The target is bacterial translation elongation factor G.

Target sequence: MILEPVMHVEVETPEEYAGNIMGDLSSRRGMVQGMEERFGSQIIRADVPLAEMFGYSTTLRSMSQGRATYSMEFHHYAEAPRNVADEIIASRAKS

Starting binder sequence: SDKDKKDINLIIKFLALLEEFYPGVEAEVYVDEDGNLLVFIPYEEGKNSKAKRIKIKKKDFPDFKKDLADFLKEIGFKNVDELVKKFDEENQ

Modelled complex:
């Protein structure tokens, strides 16, 4: 079984952008875990597959007019999409 | 294991910096059944866009920077030493 990394993502944003940011994270196969206020900003926590996080900083900057930031750290592995797993298994046979 | 998770997190941070350092590059990471990382890096071959795979064996995780840097140089990336230097400055 081929796995993909799932990241714990935290986004810090002014409140007015929080809804759009949560929606975008959900569209990236993300599971929003919660939102809380910290130091006058909204902190959105989500589990998002790493493959969906490449290019995220550019999107987040656009969505928040540059006022949001994010961090991510490895959280756990989840089963990779089937088409990817099949290709990787075929490549393993060559090596 | 907690040690493997630390190493994987550093590898992921290196790849995220790589994407910023080389605009348009989108790396993909997977783990095979033996626990090895499979990293796919896009590259150009003539007029075709391709992706080249590097496998980082679990035993080689602590030395991932050398393996990835050598791989990037092999497939034609420029200024790879600067990327490694920037990563080290940000993740000391």

Every structure and binding outcome here is a prediction from a modeled interface, not a measurement.

## Candidate 1

I8V/I12Y/E33F alters the starting binder, whose I8 rests against target F74 and Y77, I12 against M7, L50 and F74, and E33 against M1, with a hydrogen bond to its backbone. Predicted binding is impaired. No reliable bound arrangement emerges, so crowding by the bulky tyrosine is only a guess.

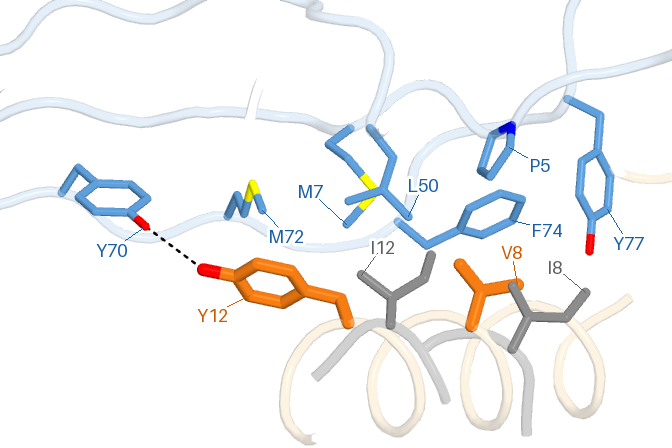
I12Y and I8V near target M7, L50, F74 and Y77, with old side chains gray, new ones orange and target residues blue. Dashes in these pictures mark polar contacts in a single prediction; the text counts only contacts that most of the models share.

## Candidate 2

I12L/A16S/R53S/K55L changes binder I12 again, along with A16, which grazes target F54 and M72, R53, which grazes the target's C-terminal end, and K55, which has no stable contact. Should it be adopted, the target is expected to be held more weakly. The binder's placement is uncertain, leaving the cause open.

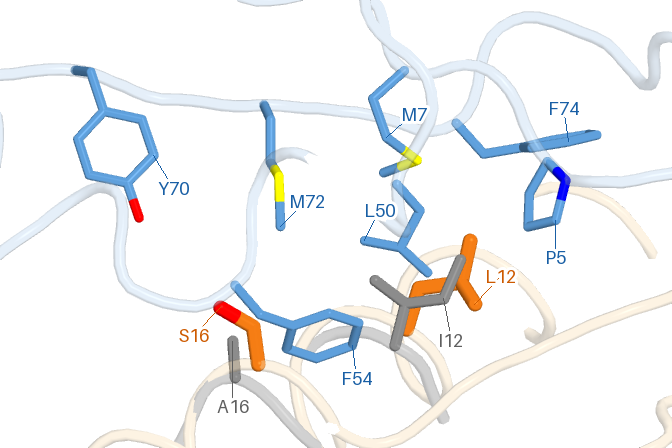
I12L and A16S near target M7, L50, F54 and M72.

## Candidate 3

K13Y/E19F/Y30R replaces binder K13, which brushes target M72 and E73; E19, which meets F54 and hydrogen-bonds to the G55 backbone; and Y30, which lies against E4, V84 and I88. Predicted affinity goes down. The new contacts are unresolved, though a charged arginine may suit the nonpolar target V84 and I88 poorly.

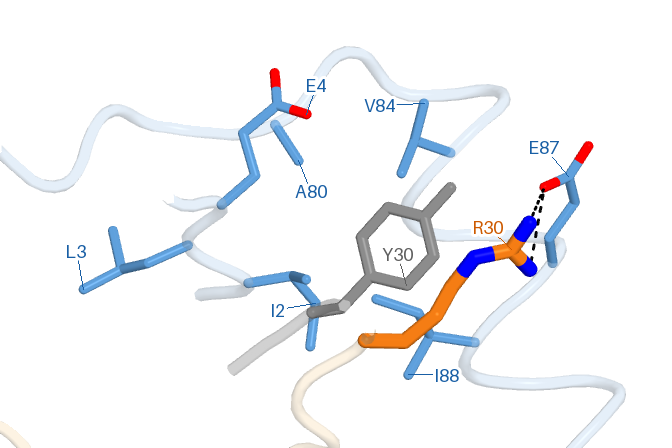
Y30R near target E4, V84 and I88.

## Candidate 4

K5A/N9T/R53K changes the peripheral R53 and shortens binder K5 and N9. Both lean on target F74, and N9 also touches E73 and hydrogen-bonds to the F74 backbone. Modeled binding is impaired. The complex is too uncertain to inspect, but shorter side chains might leave that aromatic ring less covered.

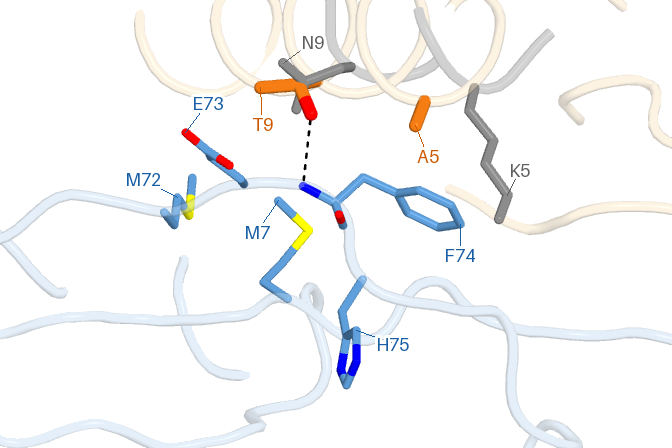
N9T and K5A near target E73, F74 and H75.

## Candidate 5

K13H/A27E/L38A/R53F alters two marginal binder positions, plus A27 against target F54 and L38 against target I88. With these substitutions, the target is predicted to be held more weakly. No dependable structure results, although placing a carboxylate beside the F54 ring could be costly.

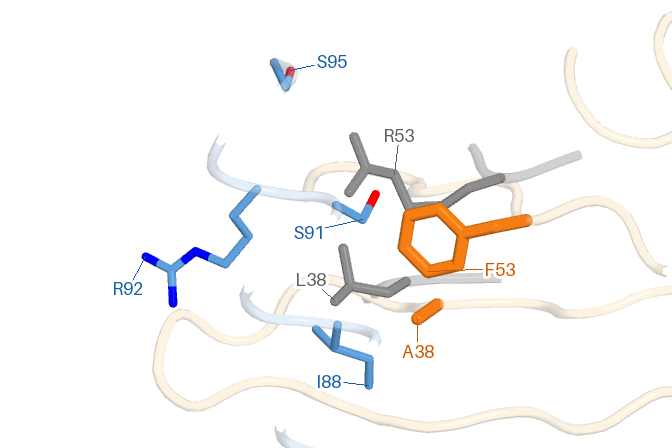
R53F and L38A near target I88, S91, R92 and S95.

## Candidate 6

I8M/K13E/E33F/R53E replaces binder I8, beside target F74 and Y77, and E33, beside target M1, while reversing two charges at the interface edge. Computed affinity goes down. Without a trustworthy model of the complex, the effects of shape and charge cannot be separated.

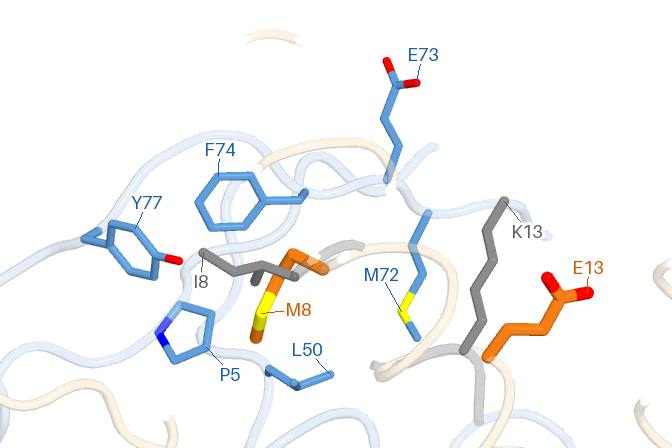
I8M and K13E near target M72, E73, F74 and Y77.

## Candidate 7

Y30F/V31L/D81E/E89I removes the hydroxyl from binder Y30, next to target E4, V84 and I88. It also enlarges V31, which touches target Y77 and pairs backbones with L3; binder D81 and E89 make no lasting contact. Predicted binding is impaired, and the docking is too uncertain to explain why. The starting sequence remains the best design so far.

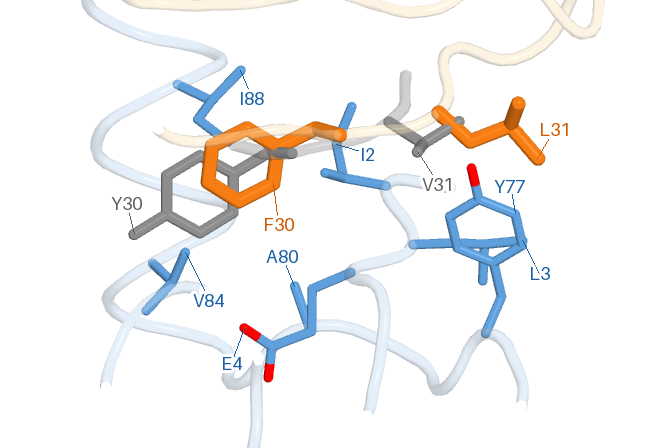
Y30F and V31L near target L3, E4, Y77, V84 and I88.

## Candidate 8

A16I/A27I/S49Q enlarges two binder alanines: A16 in the first helix, which scarcely reaches target F54 and M72, and A27 in the first strand, which already meets F54. Binder S49 has no stable contact. Should these be adopted, the target is expected to be held far more tightly.

Binder I16 now sits firmly against target F54 and M72, and I27 keeps the F54 contact, while Y30 loses touch with target E4. The isoleucines probably fill space around F54 and bury more nonpolar surface, though no substitution is tested alone. All three carry forward.

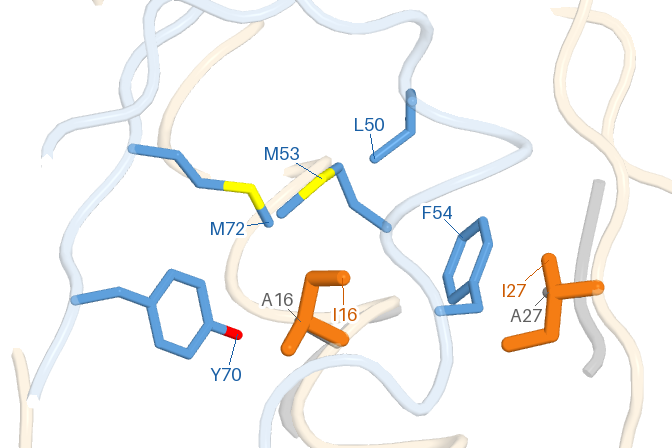
A16I and A27I near target L50, F54 and M72.

## Candidate 9

K5E/I16L reverses the charge of binder K5, on target F74, and reshapes I16, on target F54 and M72. Predicted affinity goes down relative to candidate 8, and the pair is dropped. Both new residues keep the same partners, so the contacts do not explain the loss. Either the charge or leucine's different branching could matter.

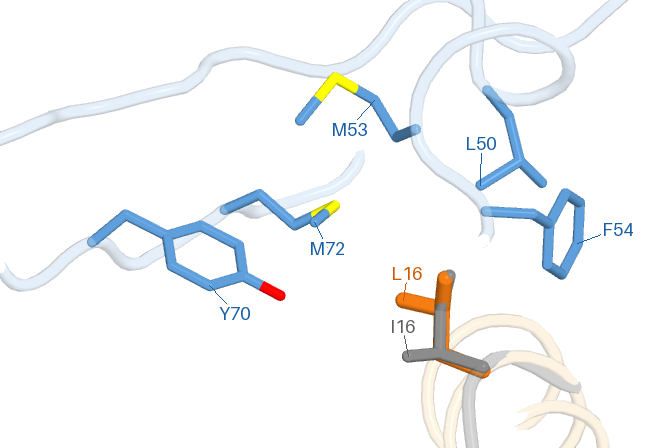
I16L near target F54 and M72.

## Candidate 10

Y30L/F40W/P42I/N48K changes binder Y30, now against target I2, A80, V84 and I88, and F40, also against I88. Binder P42 and N48 have no regular target partner. Predicted binding is improved, making this the best design so far.

Binder L30 retains target I2 and I88, while W40 spans I88 and R92. Binder E28 also gains contact with target I88, and V31 with target P5. A smaller residue beside a larger ring may fit this target helix better, but the gain belongs to the set as a whole.

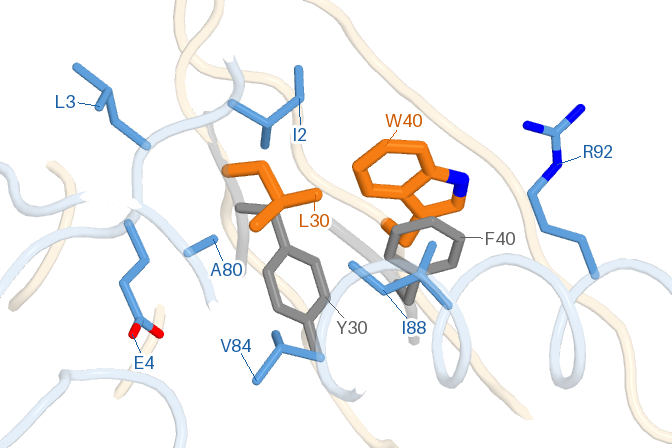
Y30L and F40W near target I2, V84, I88 and R92.

## Candidate 11

E28L/R53H replaces binder E28, which lies on target I88, and R53, which now lacks a stable contact. With this pair, the target is predicted to be held more tightly, and both substitutions carry forward.

Binder L28 covers target V84 as well as I88, while H53 stays unengaged. Trading a charge for a hydrocarbon on this nonpolar patch is the likely benefit. It comes even though binder N9 loses contact with target E73 and binder E20 loses a hydrogen bond to target S57.

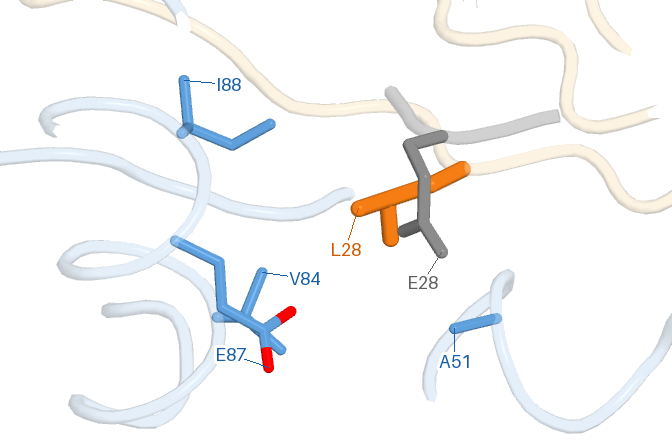
E28L near target V84, E87 and I88.

## Candidate 12

V31I/L38F enlarges binder V31, which nestles among target L3, P5 and Y77, and L38, which now only skims target I2. Computed affinity goes down relative to candidate 11. Binder I31 keeps those partners and the backbone hydrogen bond to L3, and adds target E4, while F38 finds no stable partner. The contacts give no clear cause, and touching more residues evidently need not help.

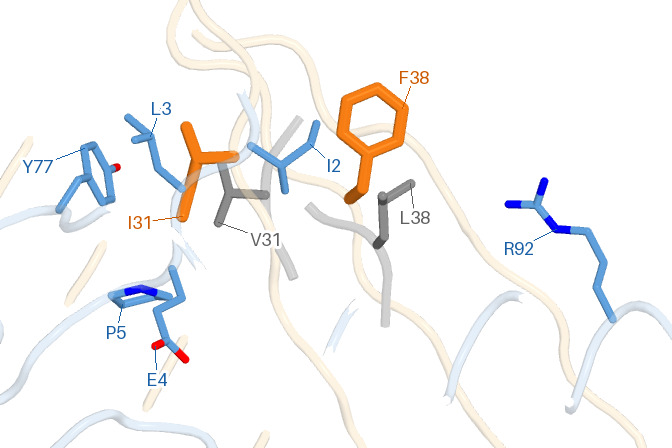
V31I and L38F near target I2, L3, E4, P5 and Y77.

## Candidate 13

N9T/L28K/L38I/W40L changes binder N9, hydrogen-bonded to target F74; L28, on V84 and I88; L38, skimming I2; and W40, on I88. Predicted binding is severely impaired.

Binder T9 keeps the hydrogen bond but leans on target E73 instead of F74. K28 forms a salt bridge with target E87 but gives up V84, I38 grazes target R92, and L40 meets target I88, S91 and R92. Among other shifts, binder L15 leaves target F54 and E33 loses its bond to target M1. The new contacts seemingly cannot repay the lost nonpolar coverage.

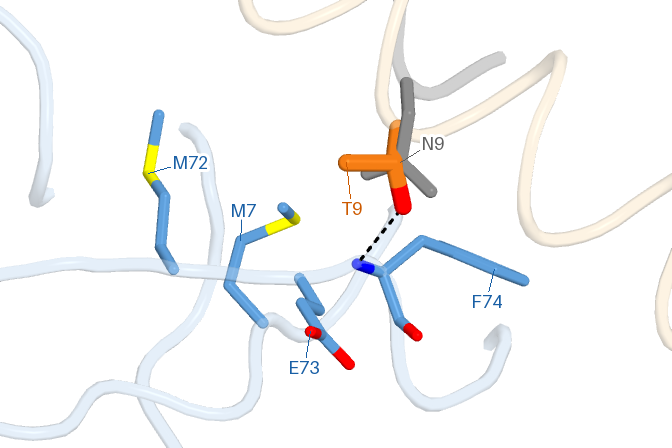
N9T near target E73 and F74.

## Candidate 14

I12V/V31M trims binder I12, against target M7, L50 and F74, and lengthens V31, against target L3, P5 and Y77. Should it be adopted, the target is expected to be held far more weakly. V12 no longer reaches target F74, and M31 loses target P5 while keeping the backbone pairing. Either gap could explain the drop, which comes despite added contacts from binder N9 to target E73 and binder E33 to target M1.

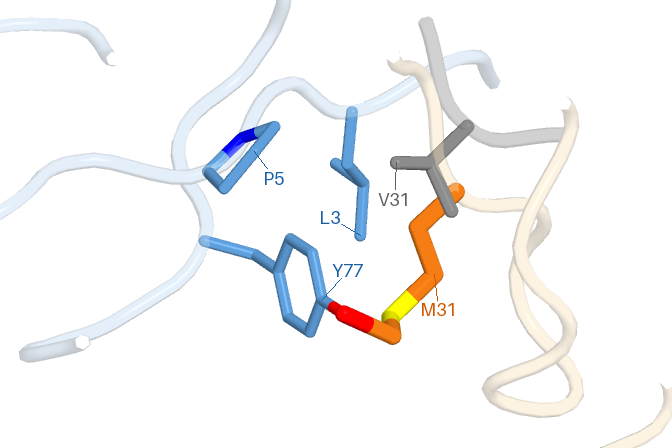
V31M near target L3, P5 and Y77.

## Candidate 15

L37A/D88E shrinks binder L37, in glancing contact with target Y77, and extends D88, which has no stable target partner. Predicted affinity goes down. Neither new residue engages the target, and binder V31 slips away from target P5. L37 may therefore help hold its neighbor in position.

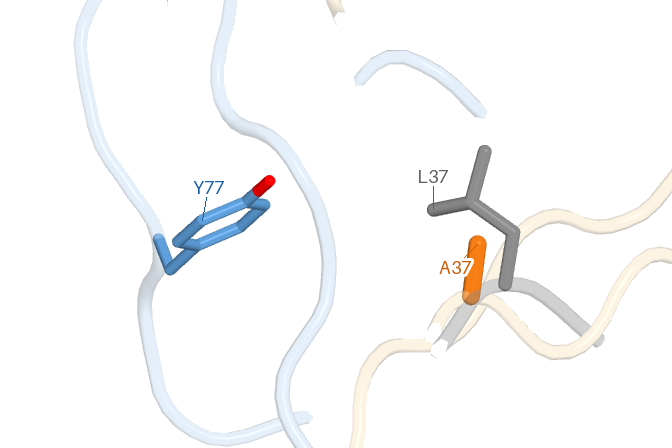
L37A near target Y77.

## Candidate 16

N9M/I12Y/L28Y/W40F replaces binder N9 and I12, which both meet target F74, and L28 and W40, which both meet target I88. Modeled binding is greatly impaired, with no reliable placement of the binder. Methionine lacks asparagine's hydrogen-bonding amide, and tyrosine at position 12 may be too large, as suspected in candidate 1, but neither effect is isolated.

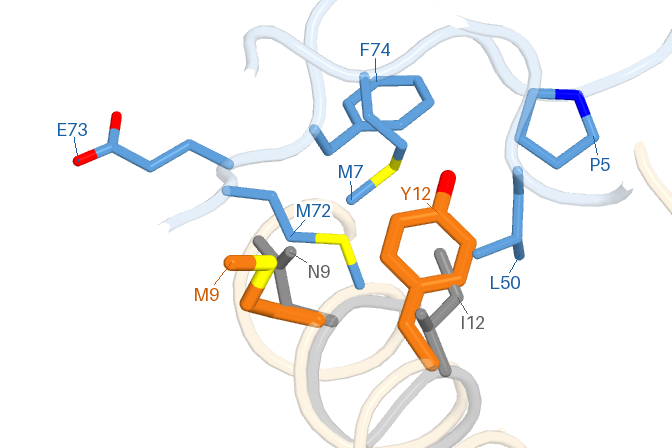
I12Y and N9M near target M7, L50, E73 and F74.

## Candidate 17

N79D/D88E changes two binder residues without lasting target contacts. The target is predicted to be held about equally tightly, and the pair is not kept. Both positions remain unengaged, while binder N9 regains contact with target E73. Tolerance of D88E here suggests that L37A drives the loss in candidate 15.

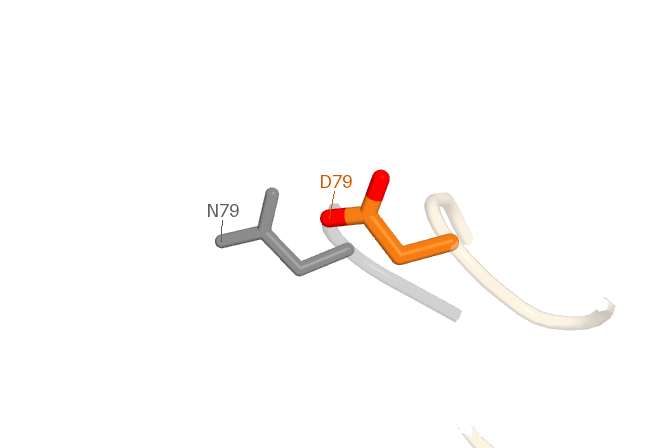
N79D, with no target residue close enough to be drawn.

## What the predictions favor

The best design overall is candidate 11, which carries A16I/A27I/E28L/Y30L/F40W/P42I/N48K/S49Q/R53H. Its interface is modeled with confidence, and its predicted binding is far better than that of the start.

Final binder sequence: SDKDKKDINLIIKFLILLEEFYPGVEILVLVDEDGNLLVWIIYEEGKKQKAKHIKIKKKDFPDFKKDLADFLKEIGFKNVDELVKKFDEENQ

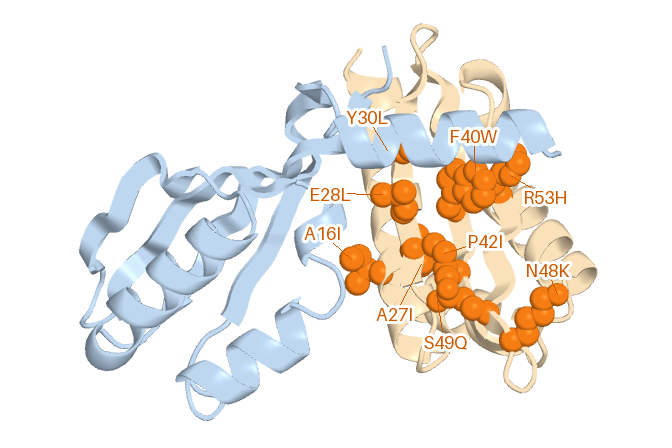
The whole final complex, with the target pale blue, the binder pale orange and side chains that differ from the start as orange spheres.

The predictions favor closely fitted nonpolar side chains, supported by hydrogen bonds to the target backbone. Isoleucines at binder positions 16 and 27 join L15 and E19 around target F54. Binder I12 bridges target M7, L50 and F74, with K5, I8 and the hydrogen-bonding N9 also lining F74. Binder L28, L30 and W40 cover the target helix around I88. Along the first strand, binder V29 meets target P5 and L50, while the compact V31 pairs backbones with target L3 and fits against P5 and Y77, perhaps supported by binder L37.

Because substitutions come in groups, the cautions are inferences. The predictions argue against replacing binder I12, enlarging V31, shrinking L37, disturbing K5 or N9, or placing charges at positions 27, 28 and 30. They give little reason to trade a snug hydrophobic contact for a new salt bridge.